The target is a DUF5329 domain-containing protein from Cellvibrionaceae.

Target sequence: MLVSSHAATAADQQTEAEREIQYLITFVADSGASFVRNGTAHDAKEAAGHLAMKYRNASRYAKTADDFIDNLASKSSITRRLYTVTTADGRELTASEWLHSALDEYRQSVSASSP

Starting binder sequence: NKEKKIKVLEKIVKLLKEIIIKLEKQGKDPDEYEKKFFEKQNELYELLEESGKDPEKVISIFI

The two are predicted to dock like this:
Amino acid sequence: MLVSSHAATAADQQTEAEREIQYLITFVADSGASFVRNGTAHDAKEAAGHLAMKYRNASRYAKTADDFIDNLASKSSITRRLYTVTTADGRELTASEWLHSALDEYRQSVSASSP
Amino acid sequence: NKEKKIKVLEKIVKLLKEIIIKLEKQGKDPDEYEKKFFEKQNELYELLEESGKDPEKVISIFI
């Protein structure tokens, strides 16, 4: 109704980044991929939980989904070692490459659904 | 007192960072300590803001 169409608040304007970031975390959780952090492999659910933990405690450095990937989801903040991913089909790539590709696909799917 | 708690948190965060680096160099998984580091760093950040300080001038940005 007309009242609900005016629900675009400052929180809703910031929610596009949060929506995209939540999409990425869920994408990781459901991927079946293996993440390597600091030389140790973690399953997809553990990897998603770790990214969610970083976002919850450091969202000030993730104003966009692009910033989330680059600042929080690409490498250890302490050791500076890159996160790597082995997809369920055995491909190995950086988490940065993988997540940016997922974000691009999400953004294309959102714009393609508009009439 | 907030000043005492801030100093304790700064020491804890520094120690956690050292532990994380040491475990990684030993080929051990530092994940448990990374989680504690982020929690304590955030607690320190919030306490600094509550005390009227600029956390970015106290906490070295690790990104």

All structures and effects on binding described here are computed by a prediction model, and none has been measured in the laboratory.

The first trial makes the substitution D31E in the binder's second helix, and it is expected to hurt binding. D31 forms a salt bridge with the target's R37 and lies against H42. Glutamate, longer by one methylene, keeps both interactions and also reaches the target's H50. The contacts therefore do not explain the decline, although a more flexible side chain may pay more to hold the same salt bridge. The starting design remains the reference, the best design so far, on which each trial is built and against which it is judged.

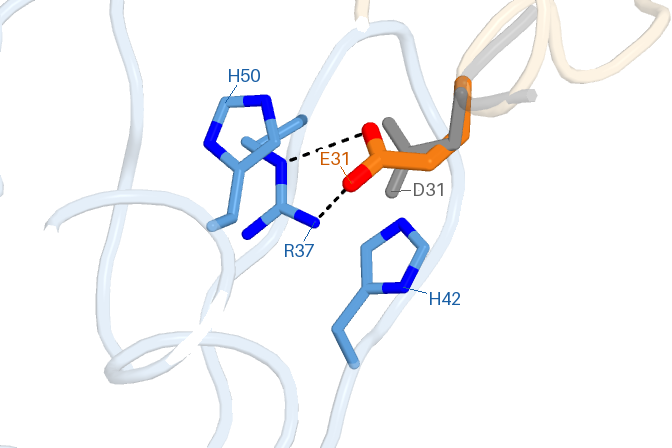
D31E beside the target's R37, H42 and H50, with the old side chain in gray, the new one in orange and target residues in blue. The close-ups each come from a single predicted structure, whose polar contacts are dashed; some don't hold up in repeat predictions, and the text doesn't count them.

The second trial, I20V in the first helix, is expected to help. Isoleucine and valine both rest on I78, a hydrophobic residue in a target loop, so the local contact survives the loss of a methyl group. Farther away, the backbone of the binder's I63 gains a hydrogen bond to the target's S77. The smaller side chain may let the binder settle better against this loop. The design with V20 becomes the reference.

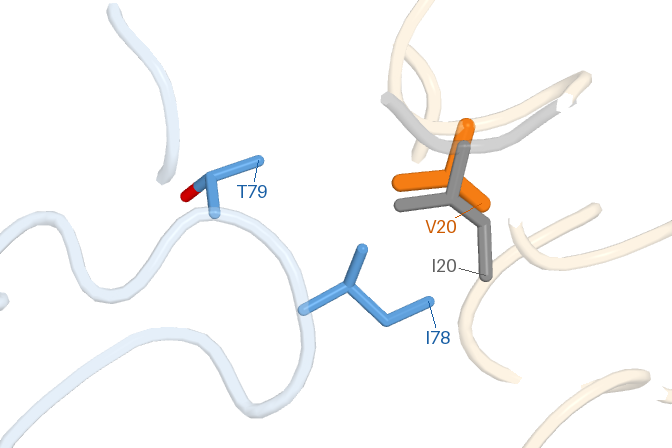
I20V with the target's I78 and T79.

A similar trimming at the binder's C-terminus, I63V, is expected to hurt. In the reference, I63 lies against the target's Y61 while its backbone hydrogen-bonds to K54 and S77. Valine gives these up, touching N71 and making a backbone hydrogen bond to R80 instead. The binder's E34 also gains a hydrogen bond to the target's H50. Valine may be too short to hold the chain end in its former place, and I63 is kept.

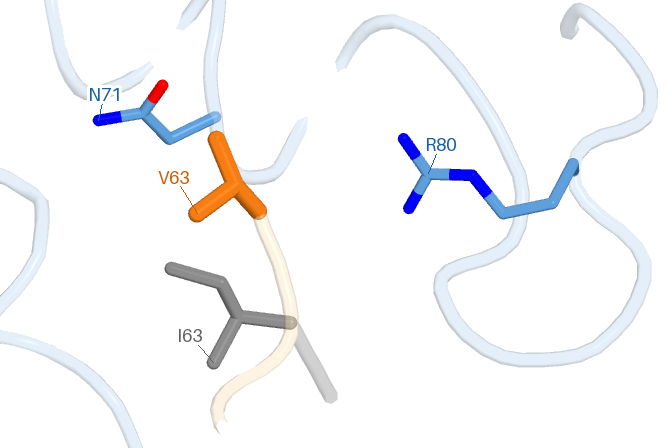
I63V with the target's N71 and R80, the old binder laid onto the new pose.

In the fourth trial, F38I in the second helix is expected to help binding. Phenylalanine sits against the target's helical residues M53, K54 and N57 and the loop residues A58 and S77. Isoleucine retains all but A58, and the binder's E34 now also presses against the target's I78. A compact aliphatic group plausibly fits between helix and loop more easily than an aromatic ring. The reference now carries both V20 and I38.

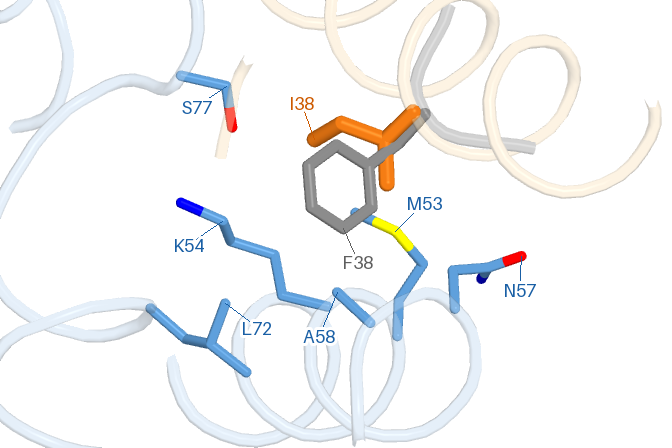
F38I among the target's M53, K54, N57, A58, L72 and S77.

With I63L, predicted binding is essentially unchanged. In the current reference, I63 contacts the target's Y61, N71 and L72 and makes backbone hydrogen bonds to K54 and S77. Leucine loses only N71. Set beside the valine result, this suggests that the position needs a hydrophobic side chain of sufficient size, with some freedom in its branching. Leucine offers no advantage, so I63 stays.

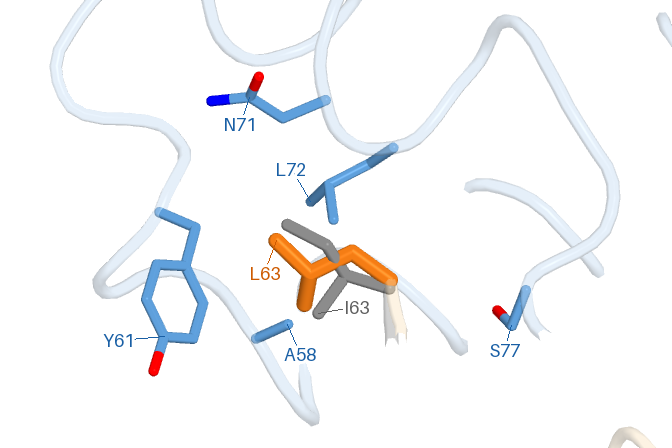
I63L with the target's A58, Y61, N71, L72 and S77.

Removing a charge from the first helix with E24Q is expected to make little difference. E24 lies along the target's T79 and R81 and forms a salt bridge with the arginine, whereas glutamine touches only T79. The binder's E34 also loses its hydrogen bonds to the target's N38 and the backbone of S77. The salt bridge appears dispensable, perhaps because water competes well for both charges. The reference is unchanged.

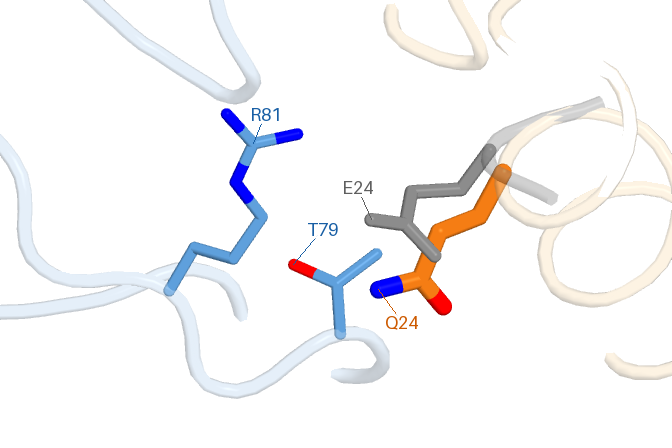
E24Q next to the target's T79 and R81.

The seventh trial, N42W in the second helix, is expected to hurt badly. N42 rests against the target's N57 and hydrogen-bonds to R60. Tryptophan spreads across N57, A58, R60 and Y61, but the hydrogen bond disappears. The likely problem is that a bulky ring crowds a site suited to a small polar group, and the wider contact does not compensate. N42 is retained.

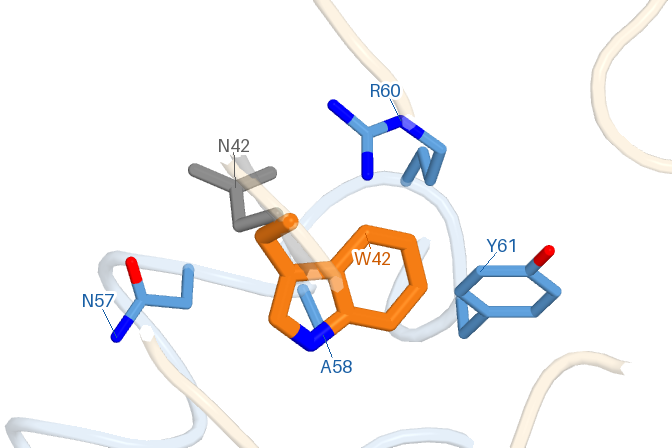
N42W against the target's N57, A58, R60 and Y61.

K35V, also in the second helix, is expected neither to help nor to hurt. Lysine lies against the target's M53, presumably through the hydrocarbon part of its side chain, and valine preserves that contact. The positive charge thus seems to contribute little here. With nothing gained, the reference keeps K35.

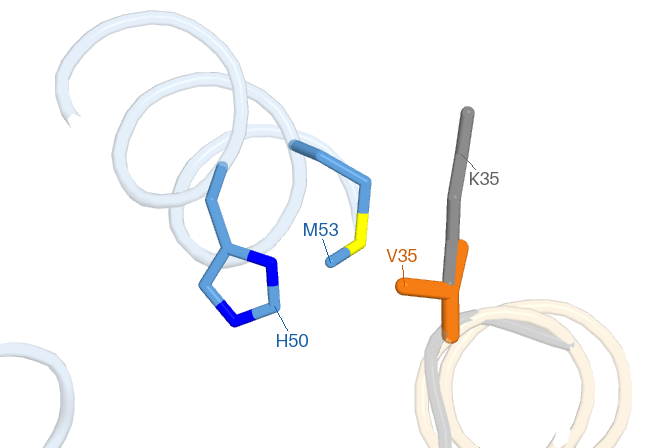
K35V near the target's H50 and M53.

For E34V, in the same helix, the expectation is a large loss of binding. E34 hydrogen-bonds to the target's N38 and S76 and to the backbone of S77 and I78, while lying against S76 and I78. A carboxylate is well suited to the exposed backbone amides of a loop, and valine's side chain cannot form hydrogen bonds at all. The variant cannot be placed on the target with confidence, so its contacts are unknown. E34 appears to be an anchor and is kept.

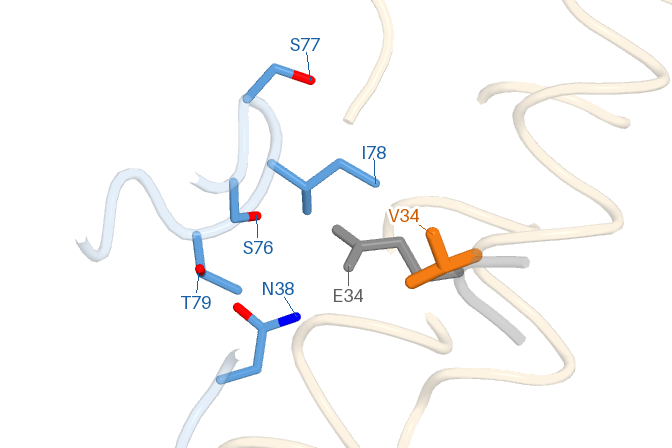
E34V with the target's N38 and loop residues S76 to T79.

The more conservative E34D is also expected to hurt, though less severely. Aspartate keeps the charge but loses glutamate's contacts with the target's N38 and the S76 to I78 stretch, hydrogen-bonding to H50 instead. Elsewhere, the binder's I38 leaves the target's S77, and the backbone of I63 loses its bond to K54. Together, the valine and aspartate results imply that this position needs both a hydrogen-bond acceptor and the length to deliver it to the loop. Glutamate remains.

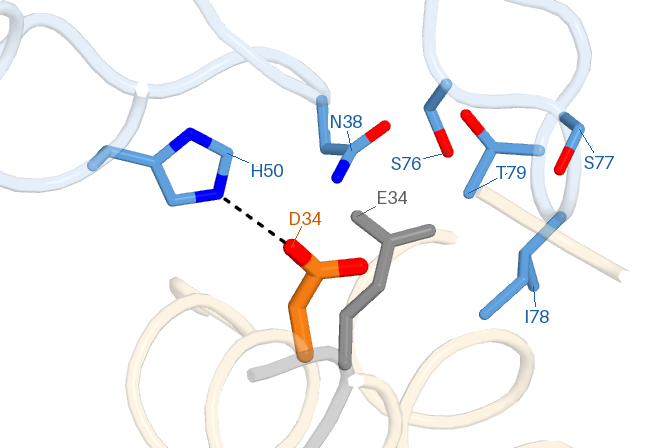
E34D with the target's N38, H50 and S76 to T79.

In the eleventh trial, D29E in the loop between the binder's helices is expected to hurt considerably. Both aspartate and glutamate touch T40 on a target strand, and the binder's D31 even gains a hydrogen bond to the target's H42. These contacts do not account for so large a decline. An aspartate just before a helix often caps it by bonding to its free backbone amides, a job that glutamate does less well, so the cost may lie within the binder. D29 is retained.

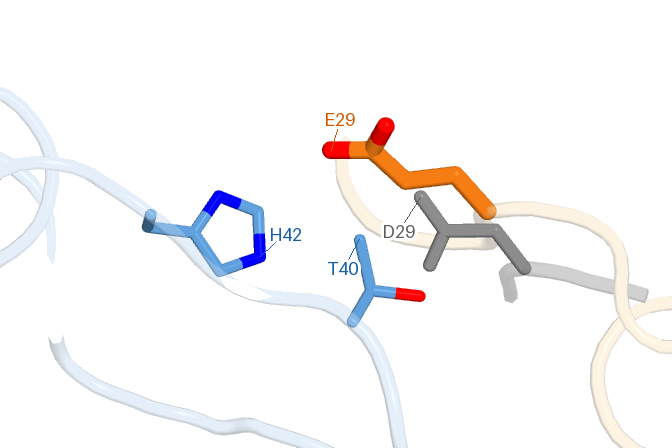
D29E beside the target's T40 and H42.

Reversing a charge in the second helix with K36D has no appreciable predicted effect. Neither lysine nor aspartate makes a lasting contact with the target, which probably explains why so large a chemical change is tolerated. The substitution is not carried forward.

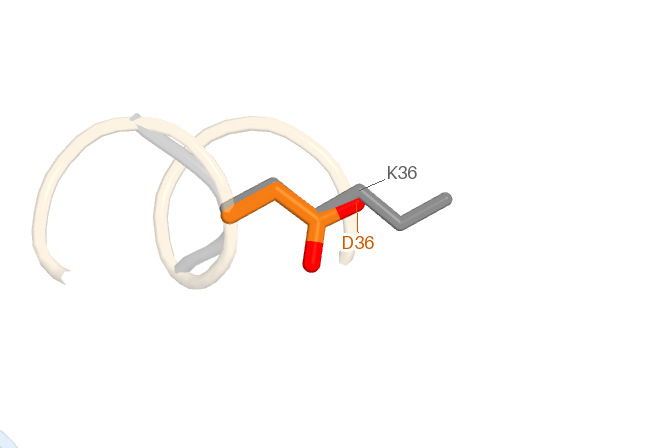
K36D, with no target residue close enough to be drawn.

I21N, in the first helix, is likewise expected to leave binding about where it is. Isoleucine rests on the target's I78, whereas the polar asparagine only grazes I78 and T79. The binder's I63 also loses contact with the target's L72. Since the binder's K17, V20 and F37 also surround I78 in the reference, the contribution from position 21 may be redundant. The reference keeps I21.

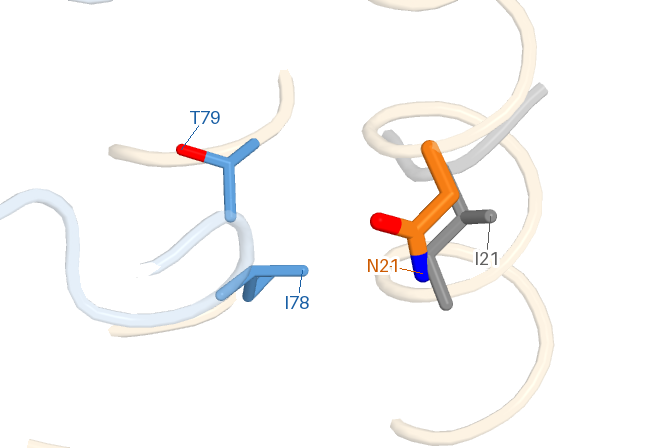
I21N near the target's I78 and T79.

The fourteenth trial, F37H in the second helix, is predicted to be neutral. Histidine lies against the target's I78 as phenylalanine does, so a smaller, more polar ring seems adequate. The binder's I38 loses contact with the target's S77, and I63 loses both its contact with L72 and its backbone hydrogen bond to S77, without evident cost. F37 stays in the reference.

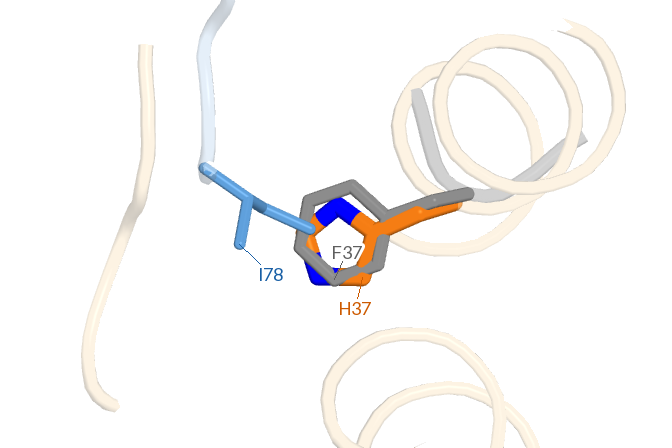
F37H against the target's I78.

Little change is expected from F62L in the binder's C-terminal tail. Phenylalanine only brushes the target's S77, while leucine settles against I78. The new hydrophobic contact brings no clear benefit, consistent with a peripheral role for this position, and it is not adopted.

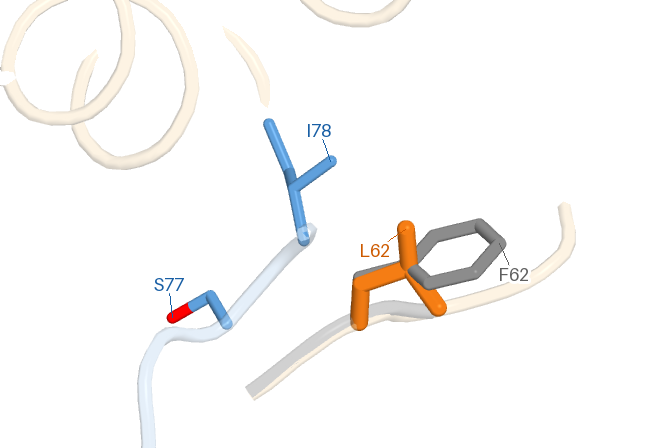
F62L beside the target's S77 and I78.

D29Q is expected to hurt, although less than glutamate does at the same position. Glutamine keeps aspartate's contact with the target's T40 and adds a hydrogen bond to it, and the binder's D31 gains hydrogen bonds to the target's N38 and H42. Again the contacts fail to explain the result. Both longer side chains fare worse, whether charged or neutral, which suggests that aspartate's short geometry matters, possibly as a helix cap. D29 remains.

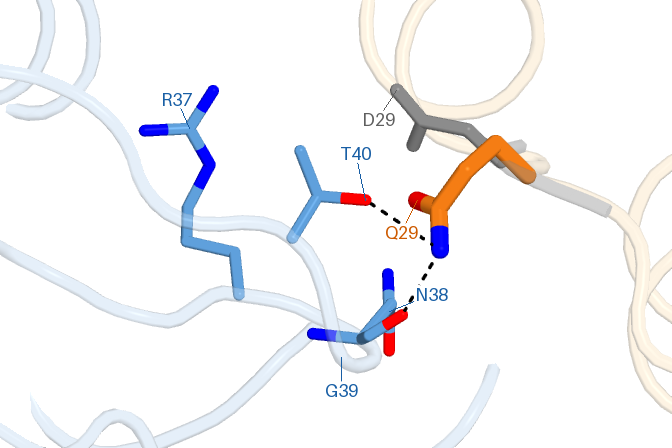
D29Q with the target's R37, N38, G39 and T40.

Enlarging the ring at position 37 with F37W is expected to hurt binding. Tryptophan keeps phenylalanine's contact with the target's I78 and extends to S77, and the binder's F62 now meets the target's A58, Y61 and L72. In exchange, the binder's I38 leaves S77, and I63 loses its contact with L72 and its backbone hydrogen bond to K54. Histidine shares some of these losses without penalty, so the cause may be tryptophan's bulk and the more extensive rearrangement of the tail. The reference keeps F37.

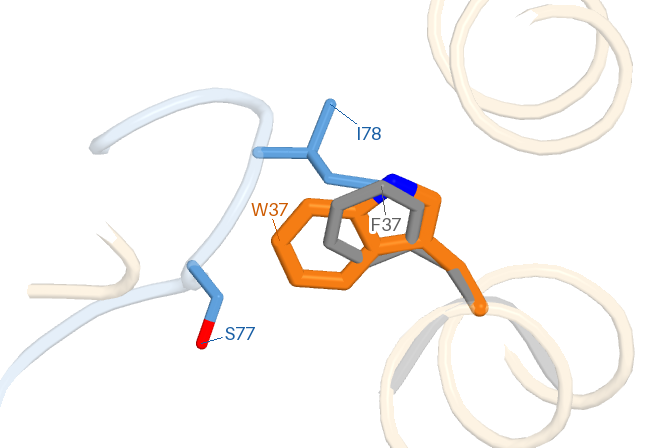
F37W against the target's S77 and I78.

With K35S, binding is expected to hold roughly steady. Lysine's contact with the target's M53 gives way to a glancing approach to H50 and M53, and the binder's D29 no longer touches the target's T40. As valine is also tolerated, position 35 seems to need neither charge nor length. The reference does not change.

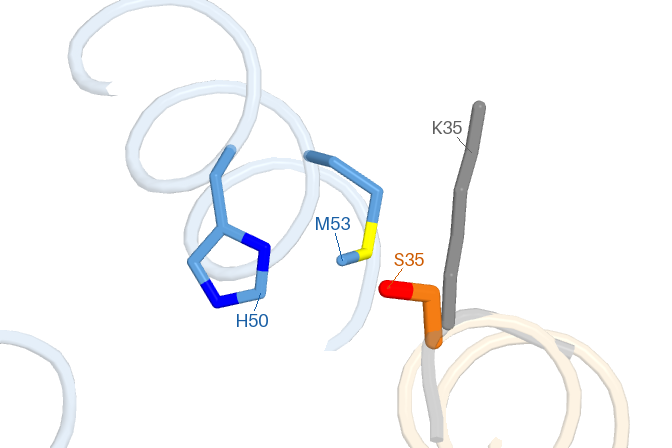
K35S near the target's H50 and M53.

K17D, in the first helix, is expected to hurt severely. K17 lies against the target's I78, and with aspartate no reliable pose is obtained, so there are no new contacts to compare. Lysine's long hydrocarbon stem can cover a hydrophobic residue, whereas aspartate would bring a charge close to it. Aspartate may also weaken the binder's helix, and this trial cannot separate those causes. K17 is kept.

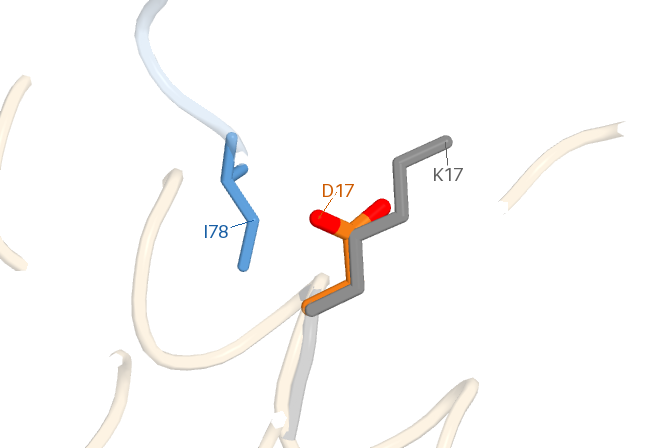
K17D with the target's I78, the variant laid onto the earlier design's pose.

The best design overall carries I20V and F38I, and it is expected to bind much better than the starting design, with a confidently predicted interface.

Final binder sequence: NKEKKIKVLEKIVKLLKEIVIKLEKQGKDPDEYEKKFIEKQNELYELLEESGKDPEKVISIFI

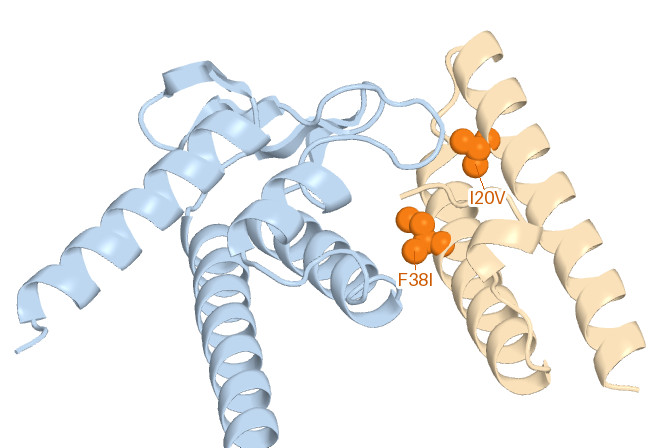
The whole final complex, with the target in pale blue, the binder in pale orange and the side chains that differ from the start as orange spheres.

Against this target, the predictions favor a binder that engages the loop from S76 to I78 with both polar and nonpolar groups. Binder position 34 needs the reach and hydrogen bonding of glutamate. Around the target's I78, the favored residues are lysine at position 17, valine at 20 and a ring no larger than phenylalanine at 37. Against the target helix bearing M53, K54 and N57, isoleucine is preferred to phenylalanine at position 38, and the small polar asparagine to tryptophan at 42. Near the target's R37 and T40, short aspartates are favored at binder positions 29 and 31, while position 63 calls for isoleucine or leucine beside the target's Y61 and L72. Binder positions 21, 24, 35, 36 and 62 tolerate the substitutions tried, each taken alone.

The predictions argue against tryptophan at binder positions 37 and 42, longer side chains at 29 and 31, shorter ones at 34 and 63, and aspartate at 17. Additional contacts are not in themselves a sign of improvement, since both substitutions expected to help make a hydrophobic side chain smaller while preserving its main contacts.